User: The target is the EutC subunit of ethanolamine ammonia-lyase from Robertmurraya, and the binder is an 84-residue minibinder.

Target: MEKHQLEALKKFTPARIGVGRTGTRPLTKDFLSFRIDHAAAVDAVYGEVSSQLLQEFNLFTVETCYGTKEEYLKRPDKGRVLSVEGEQLIRERCIQNPQVQIVISDGLSASAINENVLDVYPALLDSLSFYQIDVGTPFFVKGGRVACMDAIGEILKPEAFILLIGERPGLVCAHSLSAYMCYRPRKGMKESERMVISNIHRNGTPPIEAAAHIGTLVNKMLEQKASGVSLVV

Starting design: GEEELFDLIIEIVEEHAYYSGLDLDMQEVKDTLAYIIEEHAPNGLDPFDVFIDLMAFLYENYPDKIDREDLSELYVRFAYELQQ

The two are predicted to dock like this:
Amino acid sequence: MEKHQLEALKKFTPARIGVGRTGTRPLTKDFLSFRIDHAAAVDAVYGEVSSQLLQEFNLFTVETCYGTKEEYLKRPDKGRVLSVEGEQLIRERCIQNPQVQIVISDGLSASAINENVLDVYPALLDSLSFYQIDVGTPFFVKGGRVACMDAIGEILKPEAFILLIGERPGLVCAHSLSAYMCYRPRKGMKESERMVISNIHRNGTPPIEAAAHIGTLVNKMLEQKASGVSLVV
Amino acid sequence: GEEELFDLIIEIVEEHAYYSGLDLDMQEVKDTLAYIIEEHAPNGLDPFDVFIDLMAFLYENYPDKIDREDLSELYVRFAYELQQ
Repeated sequence: MEKHQLEALKKFTPARIGVGRTGTRPLTKDFLSFRIDHAAAVDAVYGEVSSQLLQEFNLFTVETCYGTKEEYLKRPDKGRVLSVEGEQLIRERCIQNPQVQIVISDGLSASAINENVLDVYPALLDSLSFYQIDVGTPFFVKGGRVACMDAIGEILKPEAFILLIGERPGLVCAHSLSAYMCYRPRKGMKESERMVISNIHRNGTPPIEAAAHIGTLVNKMLEQKASGVSLVV
Repeated sequence: GEEELFDLIIEIVEEHAYYSGLDLDMQEVKDTLAYIIEEHAPNGLDPFDVFIDLMAFLYENYPDKIDREDLSELYVRFAYELQQ
């Protein structure tokens, strides 16, 4: 089966992942060059976000259609849409058409939220306030996946969206946070249309620094009415 | 064994693609996975090495459909299933 030796398997280029880089796909080998402890990866998904943290930041909870943690893993589509009750709740409680909508979600790691959001979230609010950016009504999404920001965008119609979500655990750090940002998120948005800051934790991109970068990027997104590859940084 | 690993990985990829609305050429995916398993077998099959090679293939050959989140989700799903 010599035809089945694919040149692509032998010519992978390294992926780069960095702060402020958006719309450029990381090269596969850099992204996949580290191997994670699979037990730690599973444990991170089964963790729970602290109710005390959510109460401290006045973040009410809505759920996606994820069902159970097992279903969350098997059904990515269910993590991309809010439950009927969740949709109704955000229509009732959230500011419509906000300049910026902030959402926090456990994603693939509840520990990433518990470890980092106490530092990131207040600093992010301060950064947005510095730019005189109005923030809507922030909330927590249980069982979210990145594309849930597009479904929420269809409902609340923000100018810009900030999603703080737990990443896949890495070999060195099981509690890494990502920040995704998008101008006017809607159905059909692609990775190239989003800004991302990954590896947010004490020993990666420090939480306070990440918050400042998010504020700067969101301000530019609002000025240029763009995100992803269309944004001039 | 090889057959169980093949069936598990294909189930995971096929389910992910179905529920994500991704139109992957599943025959191409199956043929590629069979090749990867054949290349790994002489040196012992590490399930994660096989899986990572397939993930690299998907990412490079379906750039309009497979993003980093898909790879992360598939990895965690695979890790979960291996513990069962």

How does the binder sit?

Expert: All structures and binding effects here are computed predictions, not measurements. Helix 4 makes most of the contacts, running from the target's Phe31 past Arg145, Val146 and Arg168 to Val42 and Glu70. Helix 3 meets the target's Arg25, Leu32 and Arg35, and helix 1 rests near its Pro76.

User: Is the P63F, Q83I variant a stronger binder?

Expert: No, it is predicted to bind about as well. Loop residue Pro63 grazes the target's Arg25, while phenylalanine finds no lasting partner. In helix 4, Ile83 keeps glutamine's contact with the target's Val42 and adds His38. The pose shifts, however, and binder Arg68 loses its salt bridge to target Glu191.

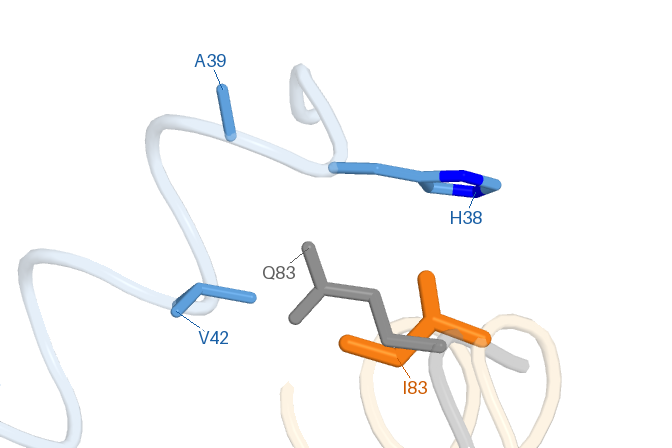
Q83I near the target's His38 and Val42, with the old side chain gray, the new one orange and target residues blue. Each close-up shows one of several predicted models, with close polar atoms joined by dashes; the text goes by what most predictions agree on, which may be fewer bonds.

User: Does E60G with E69Y gain or lose affinity?

Expert: It loses predicted affinity, and no reliable placement emerges. Glu60 in helix 3 only brushes the target's Thr28, but Glu69 in helix 4 hydrogen-bonds to the target's Val146 backbone. Tyrosine may fit poorly there, or glycine may loosen helix 3.

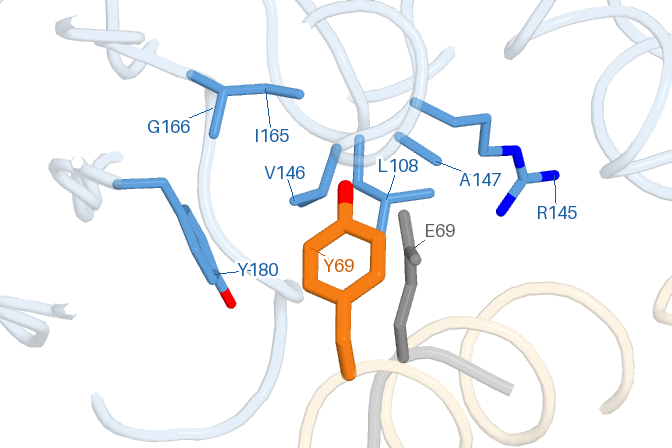
E69Y among the target's Arg145, Val146 and Tyr180.

User: Do Y59M and E73T weaken or strengthen the association?

Expert: They strengthen it in the model, and this becomes the parent sequence. In helix 3, Tyr59 hydrogen-bonds through its backbone to the target's Arg25; flexible Met59 instead lies against the target's Ile17, keeping Thr28. In helix 4, Glu73's salt bridges to the target's Arg80 and Arg145 give way to a threonine hydrogen bond with Arg145. The binder resettles, perhaps with a closer fit, though neither mutation can be credited alone.

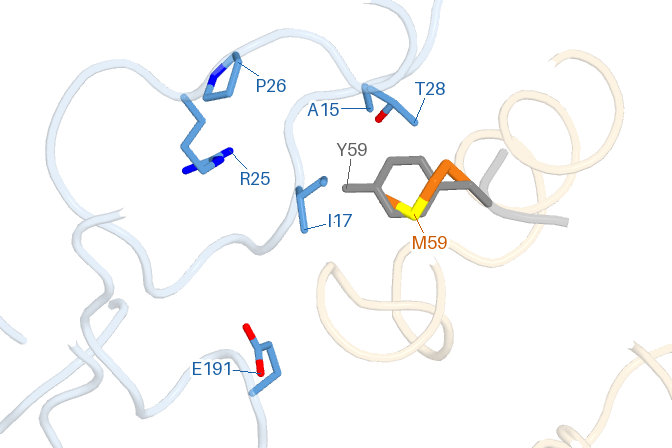
Y59M beside the target's Ile17, Arg25 and Thr28.

User: Would E15V with A56G be a step backward?

Expert: Yes, predicted binding worsens. Position 15 in helix 1 only skims the target's Lys74, before and after. Ala56 in helix 3 rests against the target's Phe12, which glycine scarcely reaches. Glycine may also destabilize the helix, and in the shifted pose binder Tyr80 loses its hydrogen bond to target Glu70.

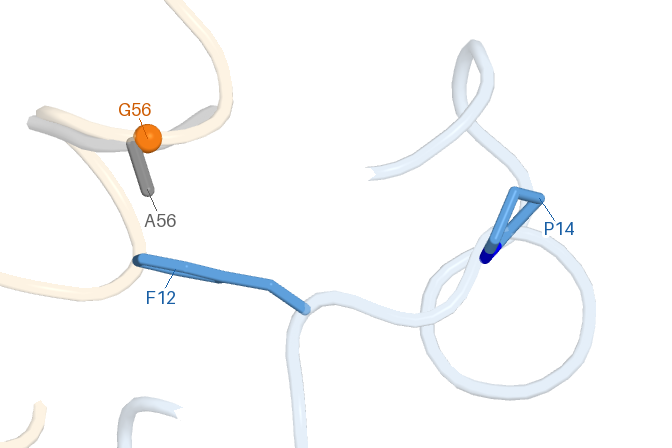
A56G near the target's Phe12 and Pro14.

User: What affinity change is expected for D67L with Y80F?

Expert: None to speak of is predicted. Leucine at loop position 67 still touches the target's Glu191, without aspartate's like charge. In helix 4, Phe80 lacks tyrosine's hydrogen bond to the target's Glu70 and only brushes its Val42 and Tyr46. Relief at one site may offset loss at the other.

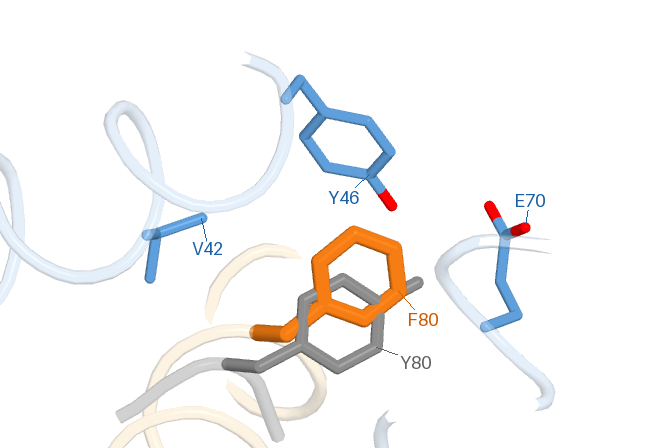
Y80F with the target's Val42, Tyr46 and Glu70.

User: Does the E69S, V76I variant outperform the parent sequence?

Expert: No, it is predicted to underperform badly, with no dependable pose. In the parent sequence, Glu69 holds the target's Val146 backbone, and Val76, also in helix 4, nestles among the target's Val45, Leu73 and Arg168. Serine may be too short or isoleucine too bulky; the pairing leaves this open.

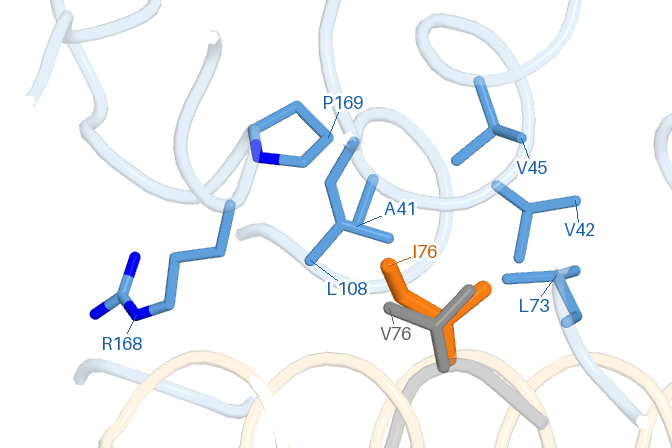
V76I among the target's Val45, Leu73 and Arg168.

User: Is the F48A variant a stronger binder?

Expert: No, it is expected to bind about as well. Phe48 in helix 3 leans on the target's Arg35 and His38, whereas alanine hardly reaches Arg35. The binder shifts and its Gln83 picks up target His38. The ring appears dispensable.

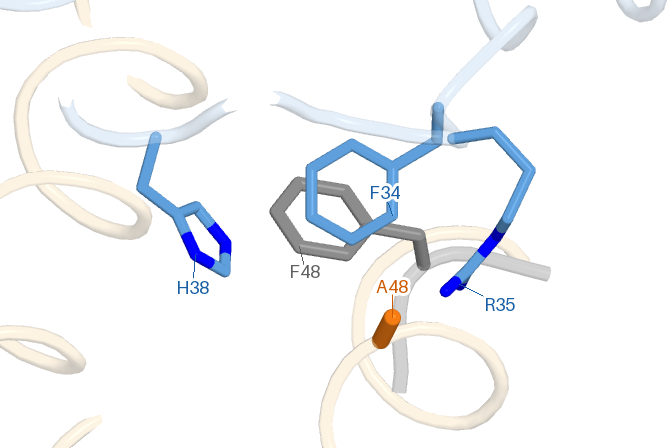
F48A beside the target's Arg35 and His38.

User: Does F57W gain or lose affinity?

Expert: Neither; predicted affinity is conserved. Phe57 in helix 3 touches the target's Leu9, but tryptophan has no consistent partner. Binder Ala56 and Glu60 also leave target Phe12, suggesting that this region contributes little.

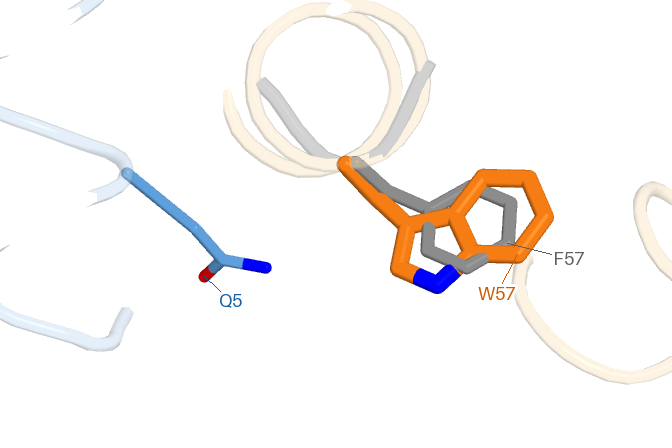
F57W near the target's Gln5, with the old binder laid onto the new pose.

User: Do F48N and F57A weaken or strengthen the association?

Expert: They are predicted to weaken it. Asn48 trades the ring's packing for a hydrogen bond to the target's His38, and Ala57 loses the target's Leu9. Earlier variants give up these same contacts at no evident cost, so contacts alone don't explain this. Removing both aromatic rings might unsettle helix 3.

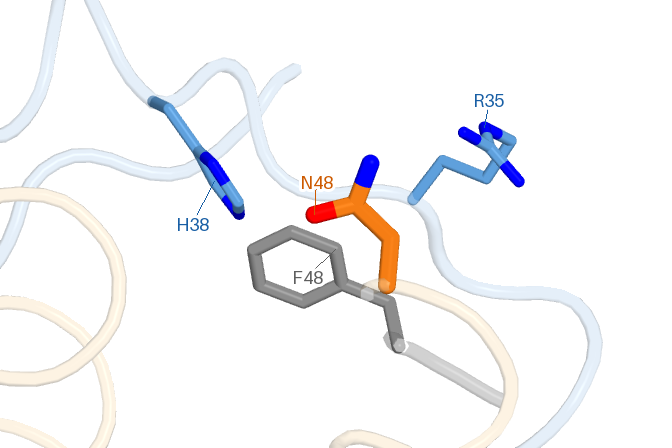
F48N next to the target's Arg35 and His38.

User: Would R68M be a step backward?

Expert: No, computationally it is more like standing still. Arg68 in helix 4 forms a salt bridge with the target's Glu167 and touches its Phe31 and Ser198. Methionine keeps only Phe31, so a long side chain against that ring may matter more than charge.

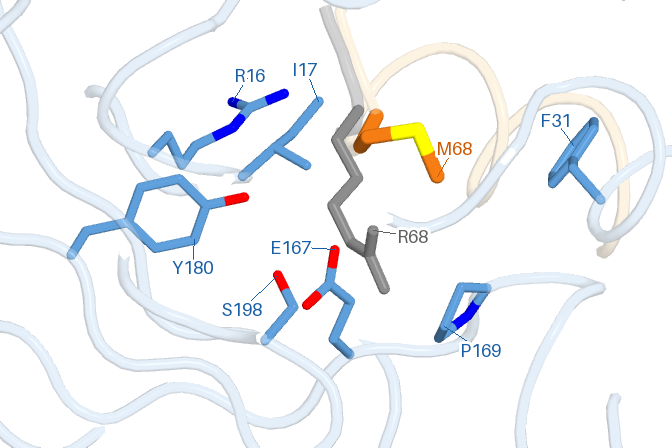
R68M among the target's Phe31, Glu167 and Ser198.

User: What is the expected affinity change for E60Q with E69R?

Expert: A large predicted decrease, with no trustworthy placement. Glu60 touches the target's Phe12, a contact that comes and goes harmlessly. Glu69 is the likelier cause, although it is not isolated: arginine cannot accept the backbone hydrogen bond from target Val146, and would bring positive charge beside target Arg145.

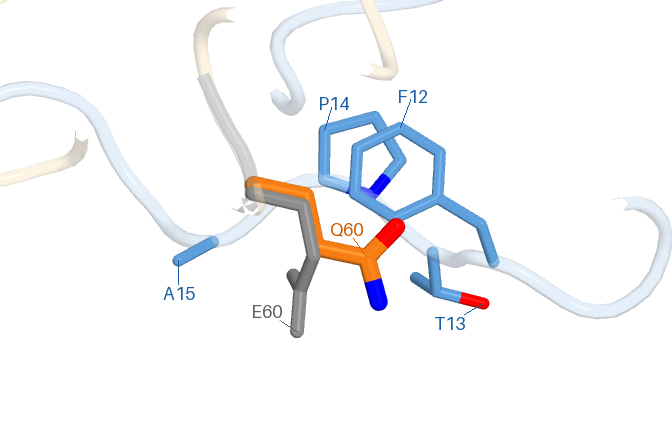
E60Q near the target's Phe12 and Pro14, with the variant laid onto the earlier design's pose.

User: Does Y35W outperform the parent sequence?

Expert: No, they are predicted to perform alike. Tyr35 in helix 2 lies against the target's Leu6 and Leu9, while the larger tryptophan only grazes Leu9. This again suggests that the target's N-terminal stretch offers little grip.

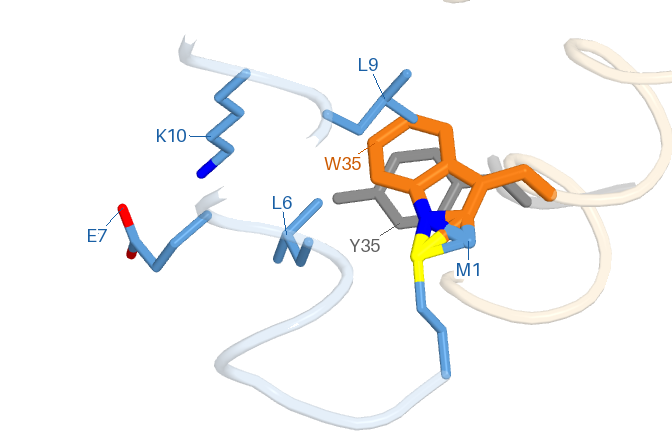
Y35W beside the target's Leu6 and Leu9.

User: Is the T73Q variant a stronger binder?

Expert: No, it is predicted to be far weaker, and no convincing pose remains. Thr73 sits against the target's Arg145 and hydrogen-bonds to it. The similarly sized glutamate works in the starting design, so length is not the whole explanation. Glutamine may lack both threonine's compact fit and glutamate's attraction to arginine.

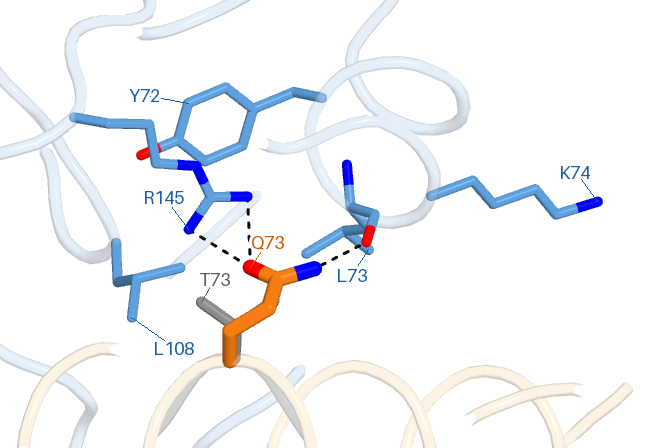
T73Q among the target's Leu73, Leu108 and Arg145.

User: Does E39Y with Y75Q gain or lose affinity?

Expert: It gains predicted affinity and becomes the parent sequence. Position 39 in helix 2 has no stable target contact either way. In helix 4, Tyr75 hydrogen-bonds to the target's His38 and Phe34 backbone; the slimmer glutamine bonds to the target's Arg168 instead. Binder Ala79 and Tyr80 gain contacts with target Ile36 and His38, respectively. Gln75 plausibly lets the helix settle better, but an indirect effect of Tyr39 remains possible.

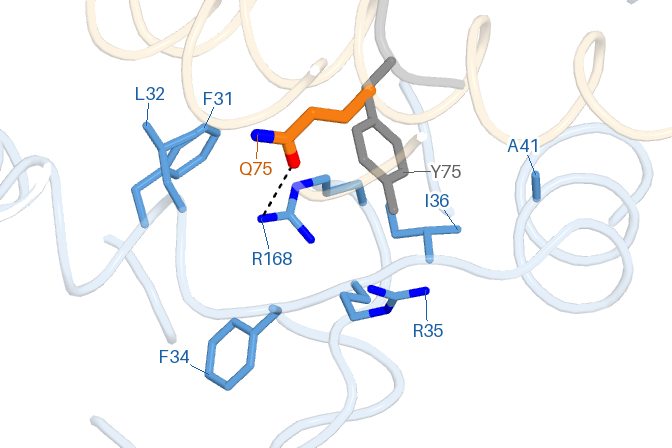
Y75Q with the target's Phe34 and Arg168.

User: Does L71I weaken or strengthen the association?

Expert: It strengthens the modelled association and is carried forward. Leucine and isoleucine at this helix 4 position both press against the target's Phe31. Binder Tyr19 gains target Pro76, while a few other contacts fade. Isoleucine's branching may suit the ring better, though the contacts don't show why.

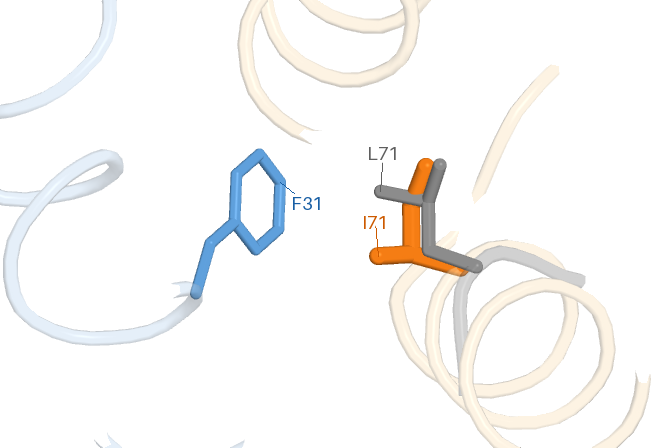
L71I against the target's Phe31.

User: Which design comes out best overall?

Expert: The one carrying E39Y, Y59M, L71I, E73T and Y75Q. It is predicted to bind far better than the starting design, with a confidently modelled interface.

Final design: GEEELFDLIIEIVEEHAYYSGLDLDMQEVKDTLAYIIEYHAPNGLDPFDVFIDLMAFLMENYPDKIDREDISTLQVRFAYELQQ

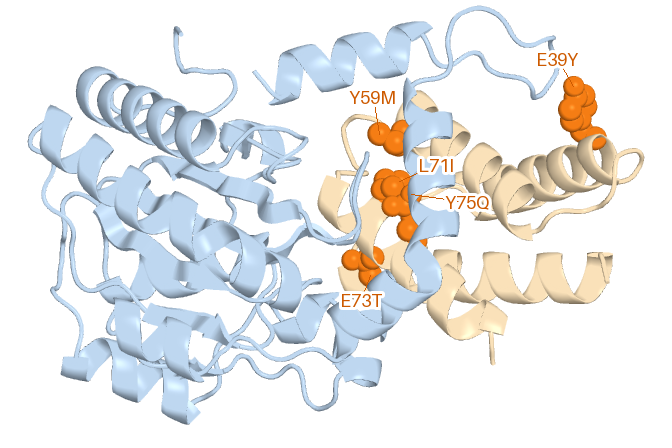
The final complex, with the target pale blue, the binder pale orange and side chains that differ from the start as orange spheres.

User: What does this target want from a binder?

Expert: The predictions favor an interface carried by helix 4. They favor glutamate at 69, accepting a hydrogen bond from the target's Val146 backbone, and a small, polar threonine at 73 against target Arg145. Isoleucine at 71 suits target Phe31, and valine at 76 fits against target Leu73. Glutamine at 75, which finishes against target Phe34, and methionine at 59 each appear helpful, though only as part of a pair. Tyr80 hydrogen-bonds to the target's Tyr46 and Glu70, while Asp46 and Asp53 pair with its Arg35 and Arg25.

Positions 35, 48, 57 and 68 each tolerate the single substitution tried, with no predicted gain. The clearest thing to avoid is glutamine at 73. Paired mutations also argue against replacing Glu69, enlarging Val76, putting glycine in helix 3, or removing the rings of Phe48 and Phe57 together.